# Designing a nanobody against a nucleotidyltransferase

Our target was a nucleotidyltransferase, or possibly one domain of it. The site was a largely helical surface, mixing hydrophobic and charged side chains, with an adjoining loop and the end of the chain.

The target sequence: MKEDSVYLNHILDSIKNVFSDTKNFTLEKFLGNRQVKDAVTRNVEIIGEAVKRLSKETQQDYSDVPWQKIARTRDMLIHHYFDVDDQQLWKIVEDDLPKLKVSIEKILNKNI

The starting nanobody: EVQLVESGGGLVQAGGSLRLSCVASGIVGRLVYMAWYRQPPGNERDWVATIVGDDIEYADSVKGRFTVSRDNAKNTLYLQMNSLEPEDTATYYCWDNRREIWGQGTLVTVSS

The predicted pose of the binder on its target:
């Protein structure tokens, strides 16, 4: 759907921002850099919000993507009741975002 | 500085096999989202295969003949090419999607 394309591109752009901000980072460097942690947190929040805006049809068509997990991560970050687990956030950057990027690119038909 | 260096290309007879390697140097972190592309002489760069985490996809033209594997301990991506055809002649590139870097390429020539 046309609106889904807007949200899918927001997800993709936010992933690219995270990769740019964390270029050549280790976990140790990430833990010690509050500015980068805040930027990554903001982009993960944007990703989760865009996921919540995707049509149920798109989520069902690409059900191998963990849409609900992504949306729940955004909800946790927004509430501010708990310290953000920086190690968990780093695993999102290293493991989850690359897989999500592949899936978004396929939906948008940017990879042949 | 992060660099990707491909090796293993060369001249091979049709029906033969080659194994390409892509070694990442200066890497901080893991190689999660990698791909192989190829550029036939005088043509555009074509997608060959993608690996993201444990998930691997192949272009239809190479499925069943090419196998991708990765060794994160060695920061190395492999492309095993079997049953080579003259149409497989190309410069083969590895791509790190997260870091948006290309290797220099390795030439594969398949003679009839």
């Amino acid at each position: 759907m046309k609106e889904d394309s807007v949200y899918l591109n927001h997800i993709l752009d936010s992933i690219k921002n995270v990769f740019s901000d964390t270029k050549n980072f280790t976990l140790e460097k990430f833990l010690g850099n509050r500015q980068v942690k805040d930027a990554v947190t903001r982009n993960v929040e944007i990703i989760g919000e865009a996921v919540k805006r995707l049509s149920k049809e798109t989520q069902q068509d690409y059900s191998d993507v963990p849409w609900q997990k992504i949306a729940r991560t955004r909800d946790m970050l927004i509430h501010h009741y708990f310290d953000v687990d920086d190690q968990q956030l780093w695993k999102i950057v290293e493991d989850d975002l690359p897989k999500l990027k592949v899936s978004i690119e396929k939906i948008l038909n940017k990879n042949i | 500085e992060v660099q990707l260096v491909e090796s293993g290309g060369g001249l091979v007879q049709a029906g033969g096999s080659l194994r390409l390697s892509c070694v990442a140097s200066g890497i901080v972190g893991r190689l999660v989202y990698m791909a192989w592309y190829r550029q036939p002489p005088g043509n555009e760069r074509d997608w060959v295969a993608t690996i993201v985490g444990d998930d691997i996809e192949y272009a239809d033209s190479v499925k069943g003949r090419f196998t991708v594997s990765r060794d994160n301990a060695k920061n190395t991506l492999y492309l095993q090419m079997n049953s080579l055809e003259p149409e497989d002649t190309a410069t083969y590139y590895c791509w790190d999607n997260r870091r948006e870097i290309w290797g220099q390429g390795t030439l594969v020539t398949v003679s009839s």

Numbering runs sequentially along each chain, without an antibody scheme. All structures and binding effects here came from computational prediction, not from experiments. Each step mutated the nanobody and was compared with the parent sequence, the best design up to that point.

## 1. Y33N

We began in CDR1, where Tyr33 packed against the target's Pro98 and Val102 and hydrogen-bonded to Glu105. With Y33N, predicted affinity was about unchanged, and the parent sequence stayed. Asn33 traded those contacts for a hydrogen bond to the Pro98 backbone, which perhaps compensated.

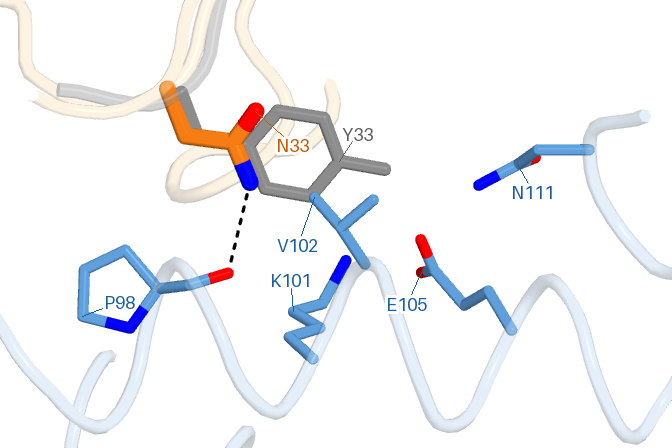
Y33N, with the old side chain gray, the new one orange, and target residues including Pro98 and Glu105 blue. Only one of the repeated predictions is pictured each time, with dashes for its possible hydrogen bonds; the text follows the consensus of the predictions, so the two can differ.

## 2. V28Y/E100W

Val28 in CDR1 rested on the target's Asn24 and Thr26, while Glu100 in CDR3 had no consistent partner. V28Y/E100W was computed to be strongly unfavorable. No reliable binding arrangement emerged; either aromatic might have been too bulky.

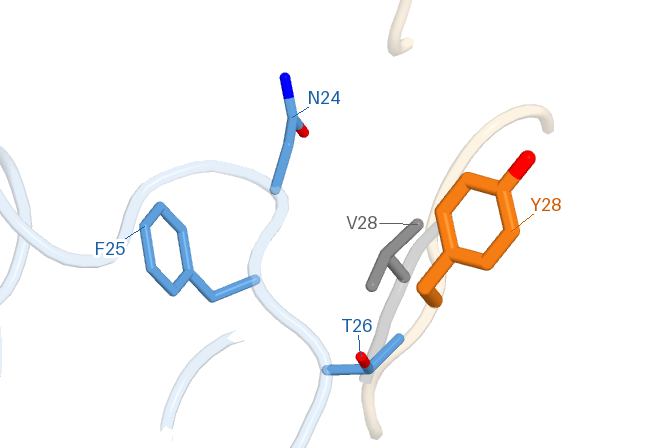
V28Y, overlaid on the parent's pose, near target Asn24, Phe25 and Thr26.

## 3. G29L/N97R

Gly29 in CDR1 only grazed the target's Glu94, and Asn97 in CDR3 hydrogen-bonded to Lys101. Under G29L/N97R, predicted affinity fell sharply. The placement became uncertain. Arginine might have repelled Lys101, or the loop might have needed glycine's flexibility.

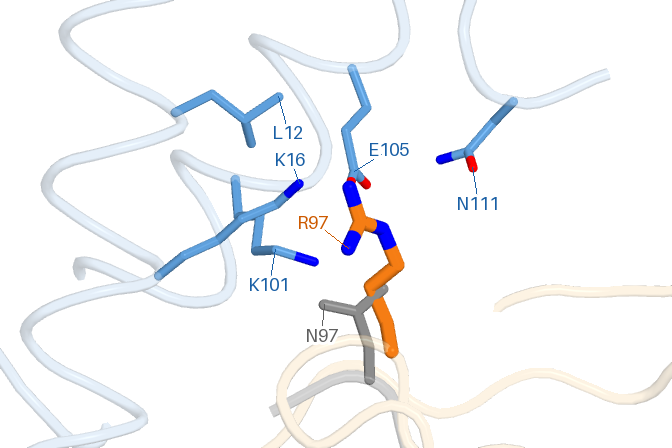
N97R, overlaid on the parent's pose, near target Lys101 and Glu105.

## 4. Y33D/E100Y

Y33D/E100Y replaced the tyrosine touching the target's Pro98, Val102 and Glu105, along with the unengaged Glu100. The predicted effect was strongly negative, with no dependable pose. Aspartate near Glu105 was a plausible cause, though Tyr100 could have contributed.

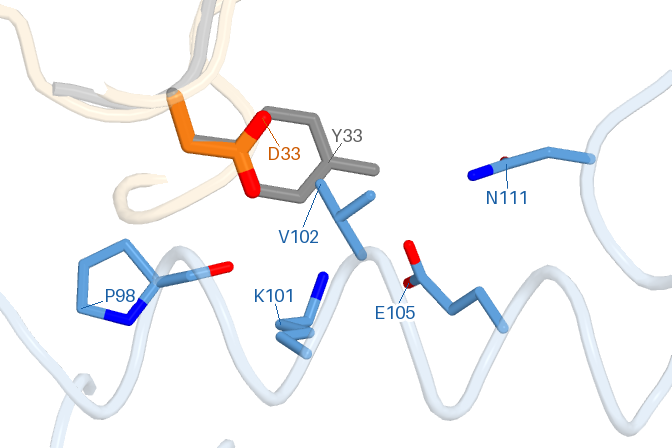
Y33D, overlaid on the parent's pose, near target Pro98, Val102 and Glu105.

## 5. R98Y

Arg98 in CDR3 lay against the target's Phe19 and hydrogen-bonded to Thr22. R98Y was expected to enhance affinity and entered the parent sequence. Tyr98 packed on Phe19 and Lys23 and bonded to both the side chain and backbone of Thr22. A ring with a polar tip apparently suited this partly hydrophobic patch.

Elsewhere, the nanobody's Arg30 formed a salt bridge with Glu94, Val32 packed on that same glutamate, and Arg99 bonded to the Lys23 backbone.

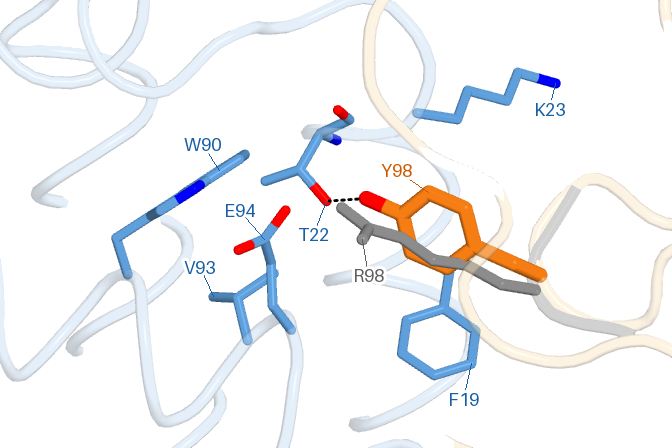
R98Y beside target Phe19, Thr22 and Lys23.

## 6. V28W/Y98F

Val28 now touched the target's Asn24, Phe25 and Thr26, and Tyr98 engaged Phe19, Thr22 and Lys23. The V28W/Y98F variant was expected to be a much weaker binder. It could not be placed with confidence, perhaps because of tryptophan's bulk, the missing hydroxyl, or both.

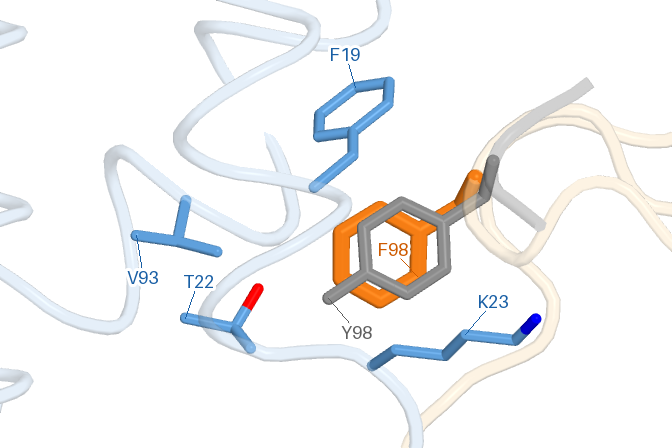
Y98F beside target Phe19, Thr22 and Lys23.

## 7. R30K/V32I

In CDR1, Arg30 packed and formed a salt bridge with the target's Glu94, while Val32 touched Glu94 and Pro98. R30K/V32I was computed to be favorable, and both mutations were carried forward. Lys30 kept the salt bridge and Ile32 kept valine's partners, although Arg99 lost its bond to the target's Lys23. Isoleucine may have filled the space better, but the contacts did not explain the gain or single out either mutation.

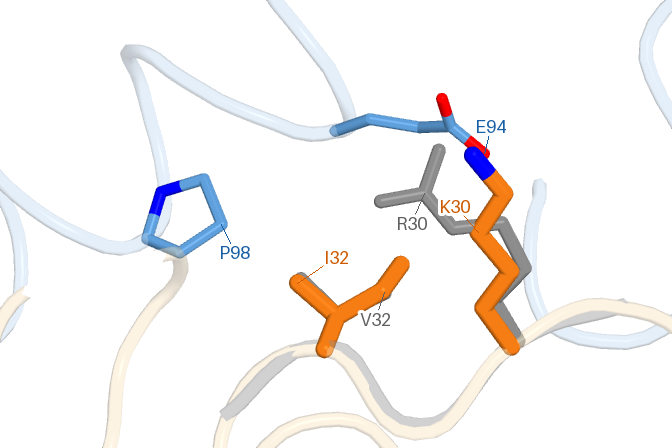
R30K and V32I beside target Glu94 and Pro98.

## 8. Y33E/N97D

Tyr33 covered the target's Pro98, Lys101 and Val102 and bonded to Glu105; Asn97 bonded to Lys101. Y33E/N97D was expected to reduce affinity greatly. Asp97 made a salt bridge with Lys101, but both new carboxylates sat close to Glu105. Repulsion and lost ring packing probably outweighed the new pairing.

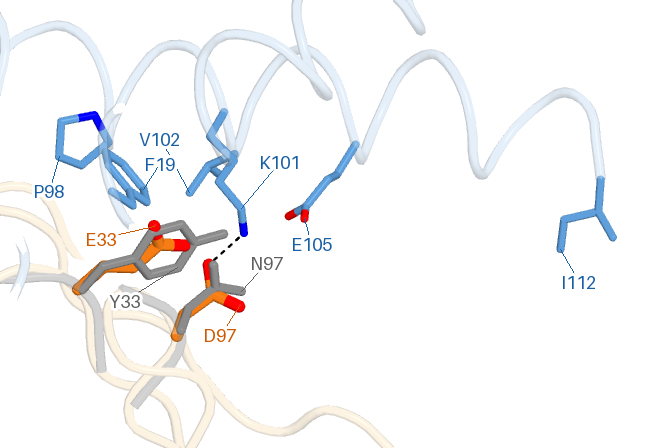
Y33E and N97D near target Lys101 and Glu105.

## 9. Y98W

Tyr98 packed on the target's Phe19 and Lys23 and bonded to Thr22 and the backbone of Thr22 and Lys23. For Y98W, the predicted effect was negative. Trp98 kept Phe19 and a Thr22 bond and reached Val93, Glu94 and Pro98. The nanobody's Tyr33 gained Phe19, while Val28 lost Phe25. The extra packing apparently did not replace the lost backbone bonds.

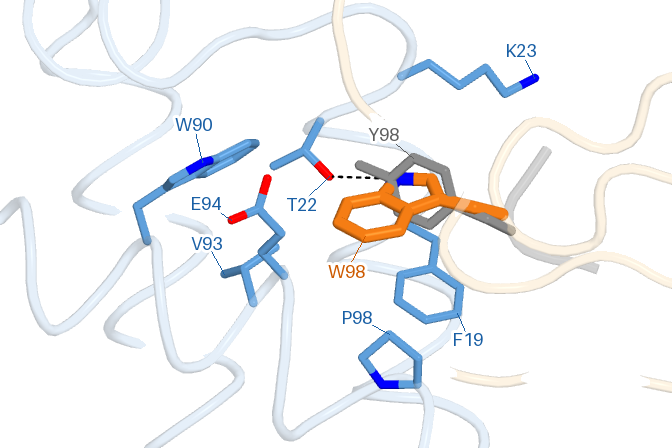
Y98W among target Phe19, Thr22, Val93, Glu94 and Pro98.

## 10. V28Y/Y98D

V28Y/Y98D altered the valine resting on the target's Asn24 and Phe25 and the tyrosine engaging Phe19, Thr22 and Lys23. Predicted affinity fell steeply, and no convincing pose remained. Short, charged aspartate seemed a poor partner for Phe19, but Tyr28 might also have interfered.

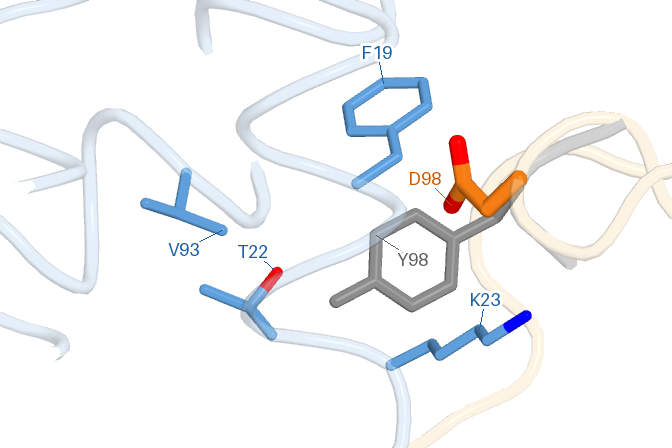
Y98D, overlaid on the parent's pose, near target Phe19, Thr22 and Lys23.

## 11. G53P

Gly53 in CDR2 had no lasting contact with the target. With G53P, predicted affinity rose, and proline joined the parent sequence. Pro53 packed on the target's Asp95 and Pro98. The nanobody's Asp54 gained a salt bridge with Lys99, Tyr33 reached Phe19, and Tyr98 packed on Thr22. Proline probably added a compact contact while holding the loop in a useful shape.

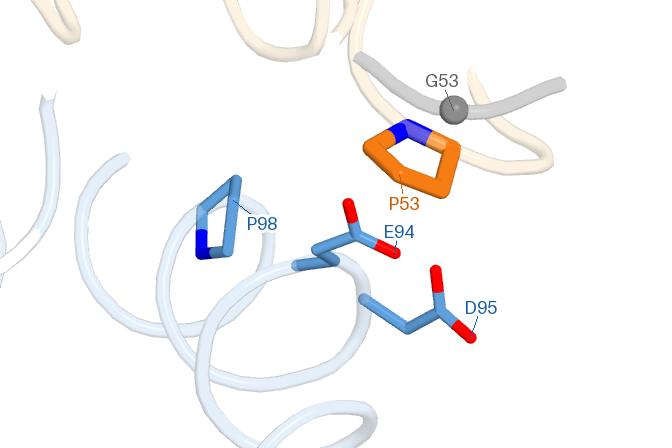
G53P beside target Glu94, Asp95 and Pro98.

## 12. Y98F

Tyr98 now packed on the target's Phe19, Thr22 and Lys23 and hydrogen-bonded to the latter two. Y98F, this time alone, was computed to be highly unfavorable. The pose was no longer reliable. Since only the hydroxyl had gone, its hydrogen bonding likely anchored the ring.

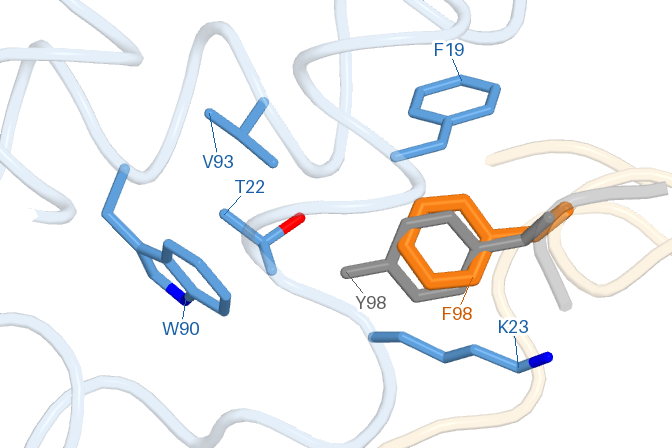
Y98F near target Phe19, Thr22, Lys23 and Trp90.

## 13. Y33I

Tyr33 spanned the target's Phe19, Pro98, Lys101 and Val102 and bonded to Glu105. Y33I was expected to give a far weaker binder. Ile33 touched only Phe19 and Pro98. The nanobody's Asn97 picked up Glu105, but Val52 lost Pro98 and Tyr98 lost its Thr22 packing. Unlike tyrosine or the earlier asparagine, isoleucine offered no side-chain hydrogen bond, which may have mattered.

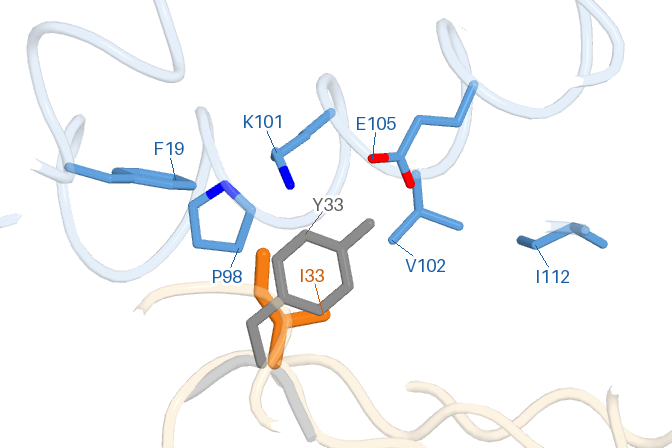
Y33I among target Phe19, Pro98, Lys101, Val102 and Glu105.

## 14. I32Y/Y98R

Ile32 sat on the target's Glu94 and Pro98, and Tyr98 on Phe19, Thr22 and Lys23. I32Y/Y98R was expected to reduce affinity. The nanobody shifted: Tyr32 found no stable partner, while Arg98 touched Phe19 and formed a salt bridge with Glu94. New contacts with the target's Lys99, Lys101 and Ile112 apparently did not offset the losses, which included Val28's packing and Tyr33's contact with Phe19.

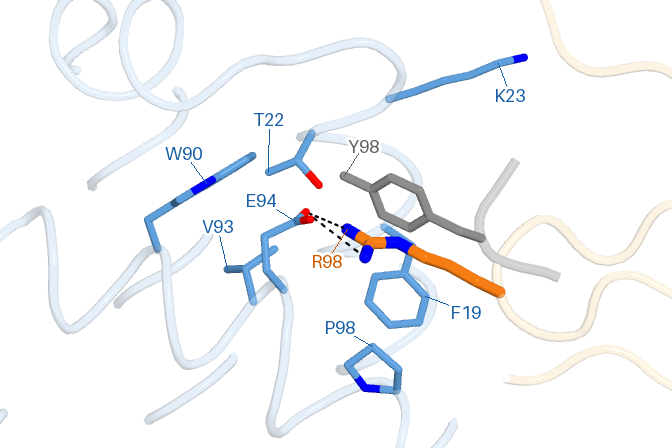
Y98R among target Phe19, Thr22, Lys23 and Glu94.

## 15. P53K

Pro53 nestled against the target's Asp95 and Pro98. The predicted effect of P53K was strongly negative. Lys53 packed and formed a salt bridge with Asp95 but left Pro98. The nanobody's Tyr37 gained a bond to the Ile112 backbone, while Asp54 lost Lys99 and Tyr33 lost Phe19. Proline's shape seemed more valuable than a charge pair.

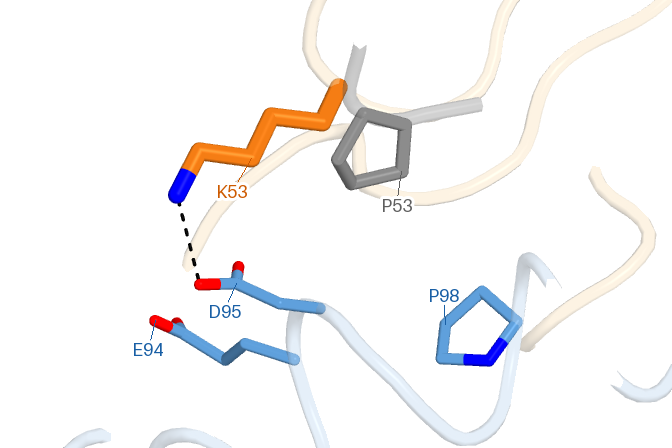
P53K beside target Asp95 and Pro98.

## 16. P53Y

P53Y put an aromatic ring where proline touched the target's Asp95 and Pro98. It was expected to reduce affinity severely. Tyr53 contacted only Asp95; the nanobody's Asp54 again lost Lys99, and Tyr98 lost its Lys23 backbone bond. This too suggested that proline organized the loop.

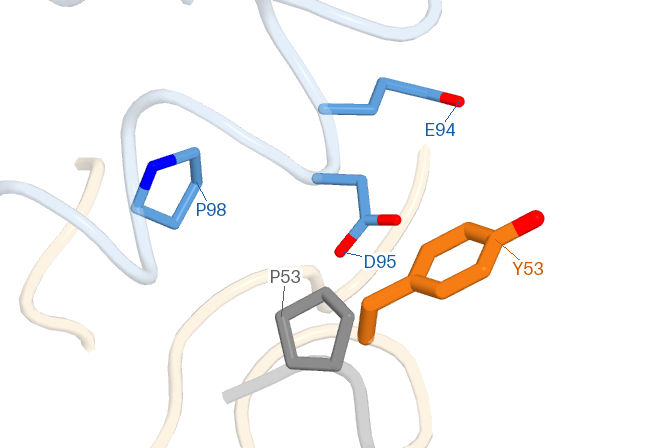
P53Y beside target Asp95 and Pro98.

## 17. V28T/Y33D

Val28 packed on the target's Asn24 and Phe25, while Tyr33 stretched from Phe19 to Glu105. V28T/Y33D was computed to be very unfavorable. No trustworthy pose appeared. An acid near Glu105 was again a suspect, although threonine also made position 28 more polar.

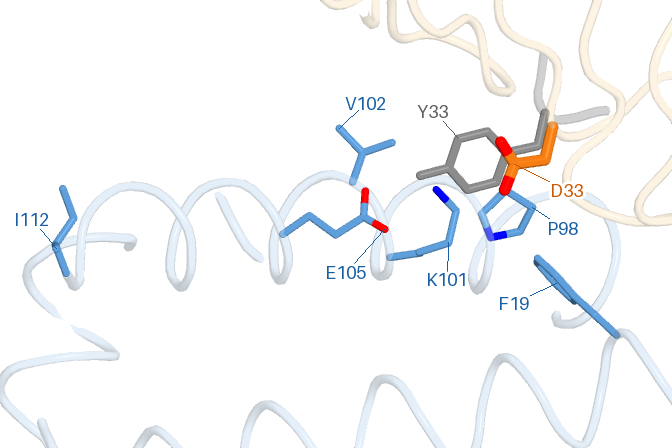
Y33D near target Phe19, Pro98 and Glu105.

## 18. Y33K

Y33K introduced a positive charge where tyrosine contacted the target's Phe19, Pro98, Lys101, Val102 and Glu105. Predicted affinity fell drastically, leaving the placement unresolved. Lysine could in principle have paired with Glu105, but nearby Lys101 and the hydrophobic surroundings probably disfavored it.

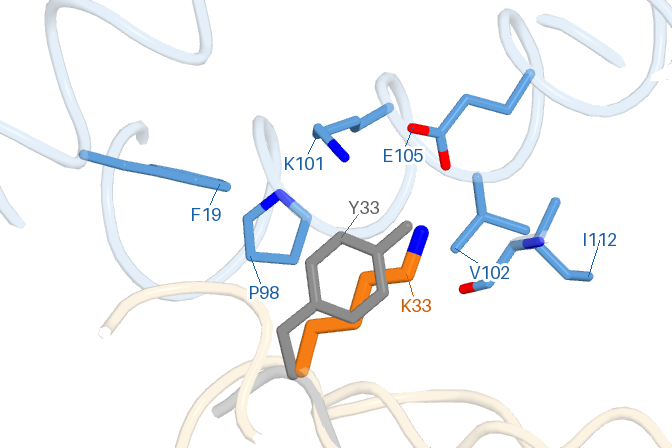
Y33K, overlaid on the parent's pose, near target Lys101, Val102 and Glu105.

## What this target wanted

The best design came from step 11 and carried R30K/V32I/G53P/R98Y. It was expected to be a much stronger binder than the start, with a confidently modelled interface.

Its sequence: EVQLVESGGGLVQAGGSLRLSCVASGIVGKLIYMAWYRQPPGNERDWVATIVPDDIEYADSVKGRFTVSRDNAKNTLYLQMNSLEPEDTATYYCWDNYREIWGQGTLVTVSS

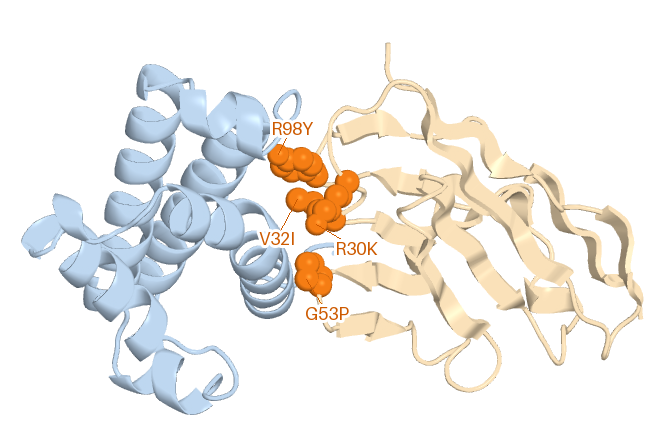
The whole final complex, with the target pale blue, the nanobody pale orange, and side chains differing from the start as orange spheres.

The predictions favored two tyrosines combining packing with hydrogen bonding. The nanobody's Tyr98 needed both ring and hydroxyl at the target's Phe19, Thr22 and Lys23. Tyr33 covered the surface from Phe19 to Glu105; only neutral, polar asparagine matched it, and that was in the starting design.

Around the target's Pro98, the preferred side chains were compact and nonpolar: Ile32, adopted together with Lys30, the untested Val52, and Pro53. At the edges, the nanobody's Val28 rested on Asn24 and Phe25, and Asn97 bonded to Lys101; both were only ever replaced alongside other mutations. Asp54 and Glu57 paired with the target's Lys99 and Lys106, and Trp47 and Thr50 held Ile112, though none was varied.

The predictions argued against charge or isoleucine at nanobody position 33, acids crowding the target's Glu105, long or bulky replacements for Pro53, and trading away Tyr98's hydrogen bonds. A new salt bridge was not enough when the surrounding fit was lost.